Student: Which surface of the target does the binder cover? The target is a response regulator receiver domain-containing protein from Pseudomonas, and the binder is a 74-residue minibinder.

Target sequence: MRRSTDTSDAPGTAVVVFESAMLQRIREAMRGLGLRVEAFADVHRGMEYVQHPQSSISVVVACATLPGVMNGVDLTTTLSHAYPTLPFVLVDHYEGLVENNVMCVDKPWTLEQVEEHVLAMIAKLPLGKRPAVEPTN

Starting binder: PSEELRRIIERALELLKSDPRLHRIFVRILRSAKSLRRLERNIEDFLSQVQEDQPQYDQVYREFMELMERKRRQ

Computed backbone of the complex, before any changes:
Amino acid sequence: MRRSTDTSDAPGTAVVVFESAMLQRIREAMRGLGLRVEAFADVHRGMEYVQHPQSSISVVVACATLPGVMNGVDLTTTLSHAYPTLPFVLVDHYEGLVENNVMCVDKPWTLEQVEEHVLAMIAKLPLGKRPAVEPTN
Amino acid sequence: PSEELRRIIERALELLKSDPRLHRIFVRILRSAKSLRRLERNIEDFLSQVQEDQPQYDQVYREFMELMERKRRQ
Repeated sequence: MRRSTDTSDAPGTAVVVFESAMLQRIREAMRGLGLRVEAFADVHRGMEYVQHPQSSISVVVACATLPGVMNGVDLTTTLSHAYPTLPFVLVDHYEGLVENNVMCVDKPWTLEQVEEHVLAMIAKLPLGKRPAVEPTN
Repeated sequence: PSEELRRIIERALELLKSDPRLHRIFVRILRSAKSLRRLERNIEDFLSQVQEDQPQYDQVYREFMELMERKRRQ
């Protein structure tokens, strides 16, 4: 069976960690950028995937206001420190992170703004981690 | 986009003249939308967030959401 590899070069993966209500919209946005998507509504499952990924991760996009013991700020702080070359976009909040690999998106945000930030972060990656479909410029 | 959507956008732009940061963001989402569906989603995202903090946007947000609901019923 060759279903998963027949139609794409190994595009990078966007790991998205958002409340369930937002996941389909974020998934569609990231797939529109040519990225594979691994989507999680649970901070711990998202963190575990980033630590043991099945494919090369190009960016992590997390919502700051996730419920639970850990939220998206905690996820981003922990992982951005552990993986200084992995880009992060932290959505629905605010400055306060001083990591070079993190970009925050304040209210009022749109999915298009998130897309623009993801593209900007990916453009800084080594060529081996960029999405298969490059932005025109 | 429909004439009603255009009127809503024009009213939002008029309100936003008083806040250059928000005005720039809104203009950007209008110019960069690749489809009517994406434009409508971006307008919803924007208006729902600004009306939470600034009541002058309540009416234009309600008009927008009423339009979107009517379109879904059709």

Tutor: The site comprises the target's loop from Asp106 to Thr110 and the helical residues Arg25, Leu111, Glu112, Glu115 and Glu116. Every structure and binding outcome here is computed, not measured. The starting binder has no reliably predicted position on the target.

Student: What does F46I do in the binder's third helix?

Tutor: It is predicted to improve binding. The binder now takes a defined position, with Ile46 against the target's Pro108 and Thr110. A smaller, branched hydrophobic side chain probably fits there better than an aromatic ring. This design becomes the current lead.

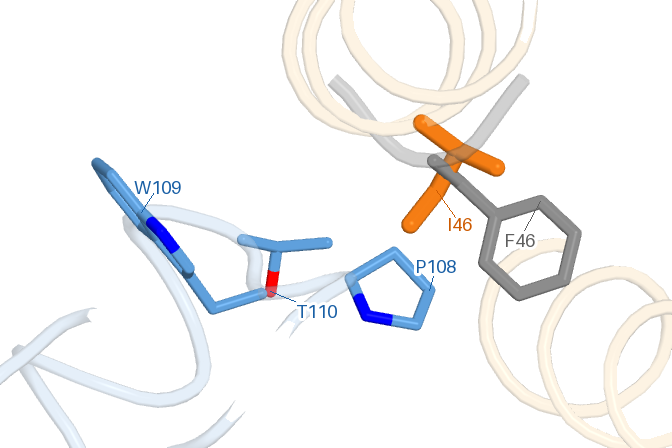
F46I near the target's Pro108, Trp109 and Thr110, with the old side chain gray, the new one orange and target residues blue. These views use one predicted model apiece and draw its polar contacts as dashes; the text follows the consensus of the predictions, so the two can differ.

Student: What about L22A, K34Y and R41Y together?

Tutor: They are expected to hurt badly, leaving the binder's placement uncertain. In the current lead, Leu22 rests on the target's Pro108, Lys34 grazes Glu112, and Arg41 lies against Leu111, near the like-charged Arg25. Shortening Leu22 may cost hydrophobic contact, but no substitution can be blamed individually.

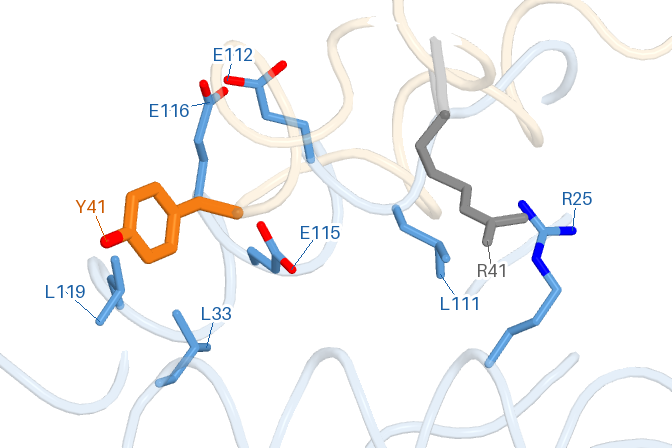
R41Y overlaid on the earlier design's pose, with target residues including Arg25, Leu111 and Glu112.

Student: And S35T, in a binder loop?

Tutor: It is predicted to impair binding severely, and no dependable pose remains. Ser35 has no lasting contact with the target, so the contacts don't explain this.

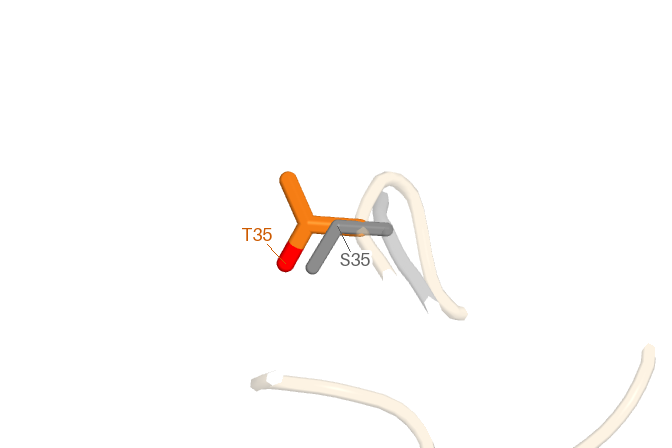
S35T, with no target residue close enough to draw.

Student: How does a design with R28N, S32R, Q54Y and Q59E fare?

Tutor: The set is expected to help, and all four enter the current lead. On the binder's second helix, Ser32 only brushes the target's Glu112, whereas the longer, positive Arg32 forms a salt bridge with Glu116. Position 28 gives up a faint touch on the target's Gln113, while 54 and 59 make no stable contact before or after. The bridge is a plausible cause, though it isn't tested alone.

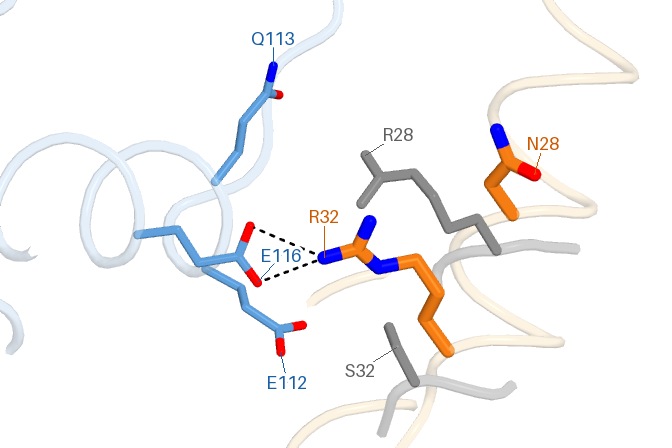
S32R and R28N beside the target's Glu112, Gln113 and Glu116.

Student: What follows from H23E, in that same helix?

Tutor: It is predicted to improve binding and is carried forward. Neither histidine nor glutamate holds a contact with the target here, so the interface offers no explanation.

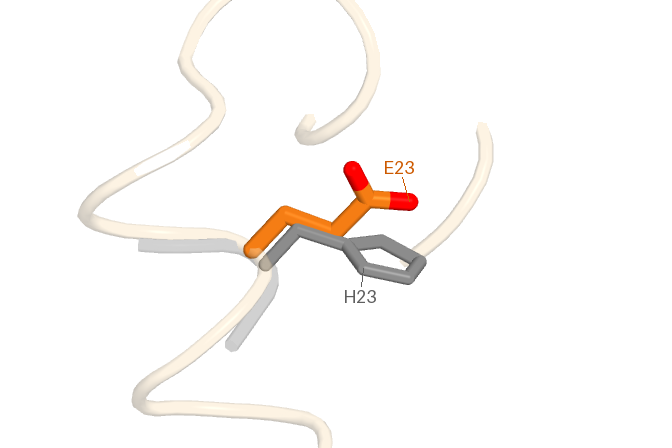
H23E, with no target residue within drawing range.

Student: What does S35T do on this background?

Tutor: It is expected to hurt, and the current lead keeps serine. Neither side chain consistently touches the target. Threonine's branching might alter the binder's loop, but that is conjecture.

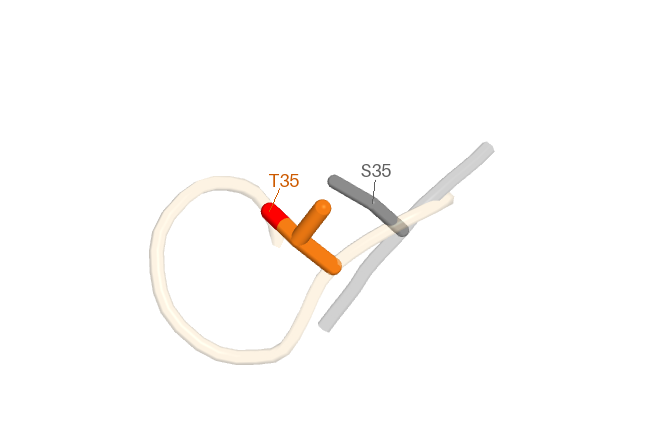
S35T, with no target residue nearby to show.

Student: How about D45E, in the third helix?

Tutor: Predicted binding is essentially unchanged, so Asp45 stays. It forms a salt bridge with the target's Arg25, sits against Thr110 and hydrogen-bonds to the backbone of Leu111. Glutamate, one carbon longer, loses the bridge but keeps the other two contacts, which suggests that those matter more.

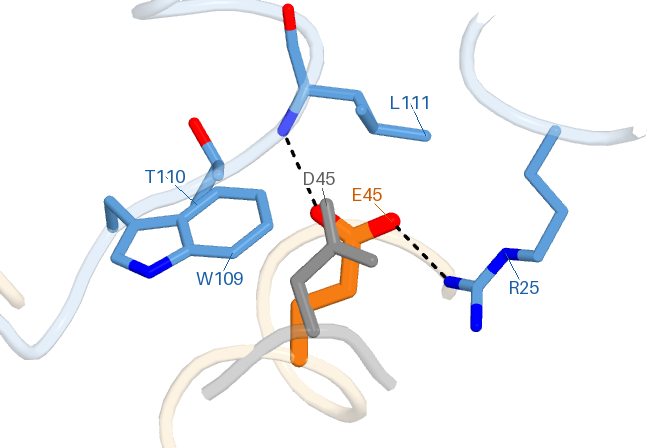
D45E among the target's Arg25, Trp109, Thr110 and Leu111.

Student: What happens with R21E, in the second helix?

Tutor: This charge reversal is predicted to impair binding. Arg21 lightly touches the target's Lys107 and Pro108, and glutamate loses both contacts. A negative charge may also be unwelcome near the target's Asp106.

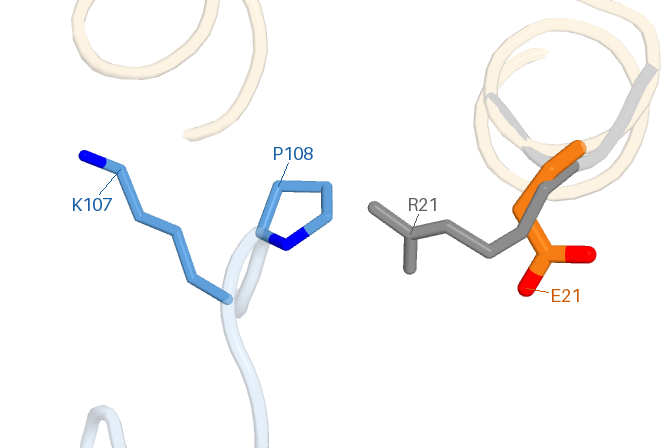
R21E beside the target's Lys107 and Pro108.

Student: And I25R with N42H and V60L?

Tutor: That combination is expected to hurt greatly, and the binder no longer has a credible placement. In the current lead, Ile25 leans on the target's Pro108, while Asn42 lies against Thr110 and hydrogen-bonds to Glu112. Val60 has no regular target contact. Two interface residues change at once, so their effects can't be separated.

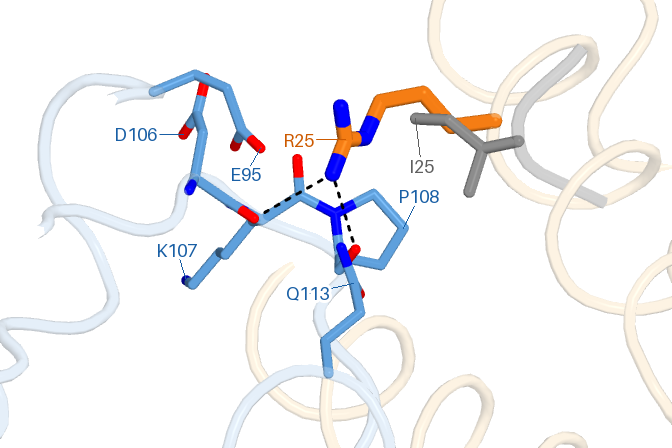
I25R with target residues including Asp106, Lys107 and Pro108.

Student: What does I29L do in the second helix?

Tutor: It is predicted to impair binding sharply. Ile29 just reaches the target's Thr110, and leucine makes no persistent contact. So small a loss hardly explains the result; the different branching may disturb how the binder's helices pack.

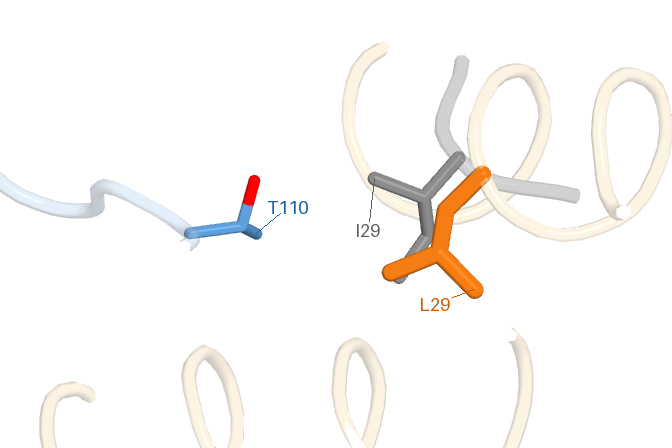
I29L next to the target's Thr110.

Student: Suppose I25R comes with R32A and K34R?

Tutor: Together they are expected to hurt. The binder's new Arg25 still lies against the target's Pro108, but Ala32 loses the bridge to Glu116 and merely grazes Glu112. Arg34 gains faint contact with both glutamates, and the binder's Ile29 settles onto Thr110. These gains may not make up for the bridge, though its loss isn't isolated.

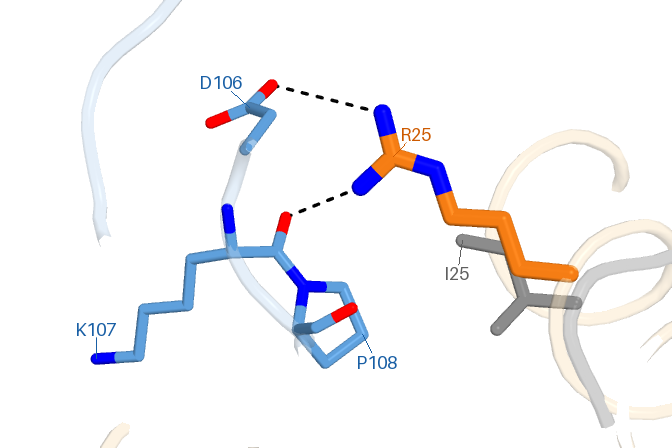
I25R beside the target's Asp106, Lys107 and Pro108.

Student: What about P1M, S35T and R41E?

Tutor: This design is predicted to improve binding and becomes the current lead. Positions 1 and 35 have no sustained target contact before or after, and position 41 still skims the target's Arg25. Swapping positive for negative there plausibly removes repulsion, and the binder's Arg38 now packs against the target's Glu112. No single substitution can take the credit. S35T is carried along despite being expected to hurt alone in earlier designs.

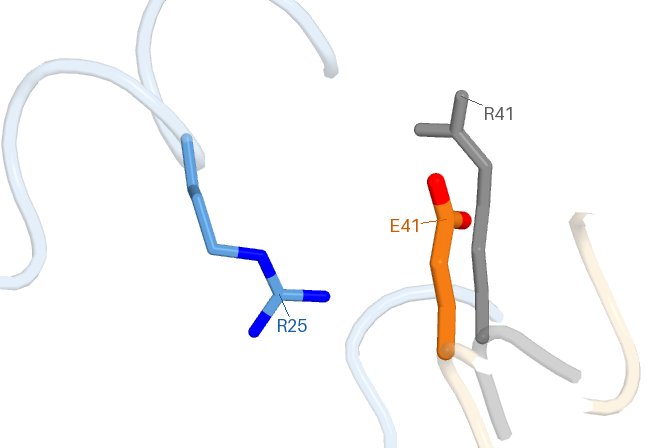
R41E near the target's Arg25.

Student: How do R21Y, I25F, R32T and D53S work out?

Tutor: They are expected to hurt considerably. In the current lead, Arg21 now forms a salt bridge with the target's Asp106 and a hydrogen bond to the backbone of Lys107, Arg32 pairs with Glu116, and Asp53 pairs with Lys107. The neutral replacements lose all of these. Phe25 touches the target's Pro108 and Gln113, but the binder's Ile46 and Gln49 both come off Pro108, and Gln49 loses a hydrogen bond to Trp109. Lost charge pairs and crowding by the ring could both contribute.

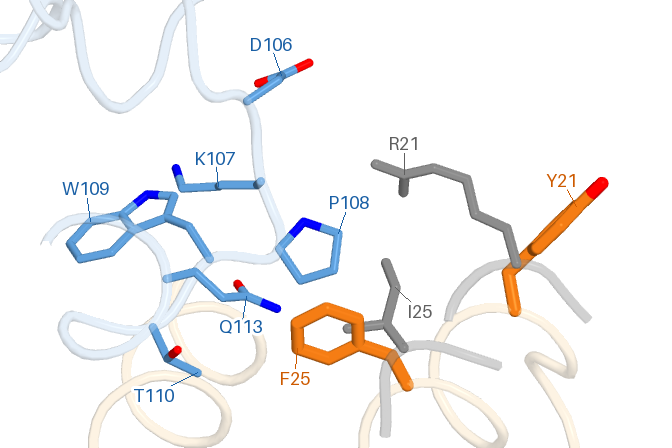
I25F and R21Y with target residues including Asp106, Lys107, Pro108 and Gln113.

Student: What does D53L do by itself?

Tutor: It is predicted to impair binding heavily, with no trustworthy pose left. Leucine is similar to aspartate in shape but cannot form its salt bridge with the target's Lys107. That suggests the charge matters at this spot on the third helix.

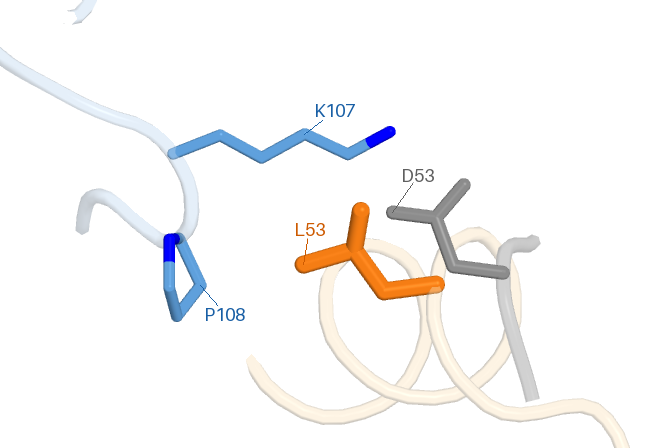
D53L overlaid on the earlier design's pose, beside the target's Lys107 and Pro108.

Student: And N42D, on the same helix?

Tutor: Expect it to hurt a great deal. Aspartate still rests on the target's Thr110, but asparagine's hydrogen bond to Glu112 gives way to two negative charges close together, which probably repel. The binder also loses Arg38's packing on Glu112, Asp45's bond to the Leu111 backbone and Gln49's packing on Lys107.

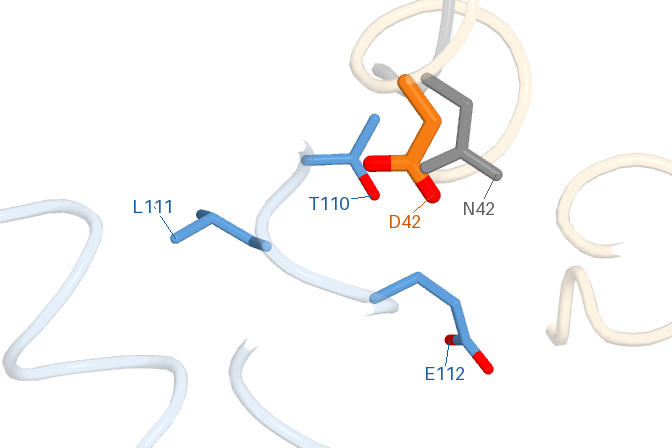
N42D beside the target's Thr110, Leu111 and Glu112.

Student: What comes of D45S?

Tutor: It is predicted to impair binding drastically, and the binder's position becomes unresolved. Serine is short and neutral, so it probably cannot replace Asp45's contacts with the target's Arg25, Thr110 and Leu111. Since glutamate is tolerated without the salt bridge, a carboxylate that reaches the Leu111 backbone may be what counts.

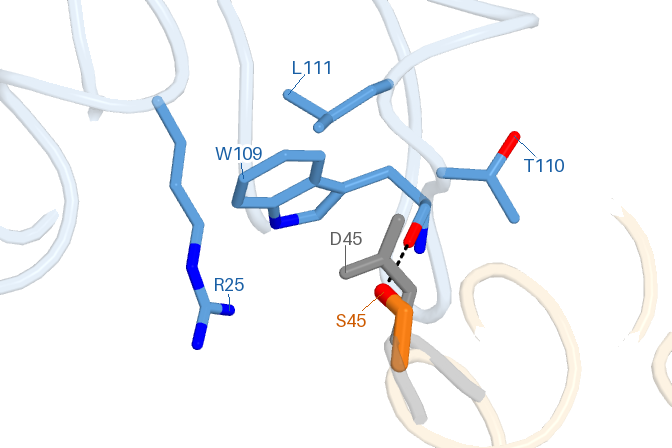
D45S among the target's Arg25, Trp109, Thr110 and Leu111.

Student: Which design is best overall?

Tutor: The one formed by adding P1M, S35T and R41E, which also carries F46I, R28N, S32R, Q54Y, Q59E and H23E. It is predicted to bind far better than the start, and its modelled interface is confident.

Final binder: MSEELRRIIERALELLKSDPRLERIFVNILRRAKTLRRLEENIEDILSQVQEDYPQYDEVYREFMELMERKRRQ

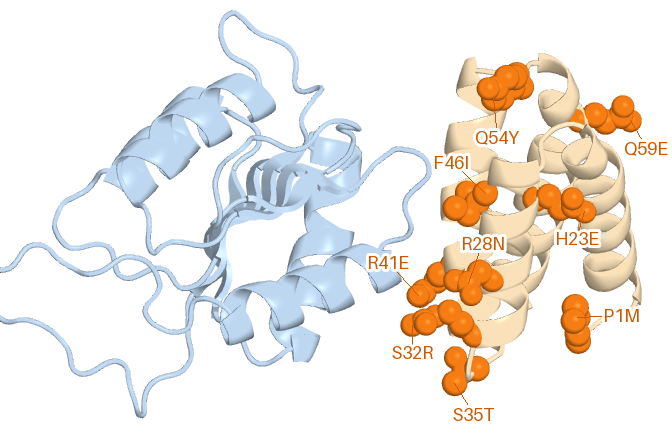
The whole final complex, with the target pale blue, the binder pale orange and side chains that differ from the start as orange spheres.

Student: So what does this target want from a binder?

Tutor: The predictions favor aliphatic side chains around the target's Pro108, supplied by the binder's Leu22, Ile25 and Ile46. Isoleucine does better than phenylalanine at 46, where it also covers Thr110.

Beside that patch, they favor precise hydrogen bonding. The binder's Gln49 lies along the target's Lys107 to Trp109 and bonds to Trp109, neutral Asn42 bonds to Glu112, and an acidic residue at 45 reaches the Leu111 backbone, with aspartate also pairing with Arg25.

Around the edge, they favor complementary charges: the binder's Arg21 for the target's Asp106, Arg32 for Glu116, Arg38 for Glu112 and Glu115, and Glu52 and Asp53 for Lys107. Those at 32, 38 and 52 are never tested alone.

The predictions argue against a negative charge at binder positions 21 or 42, serine at 45, and leucine at 53 or 29. That last case cautions that even a conservative substitution with little target contact can be costly.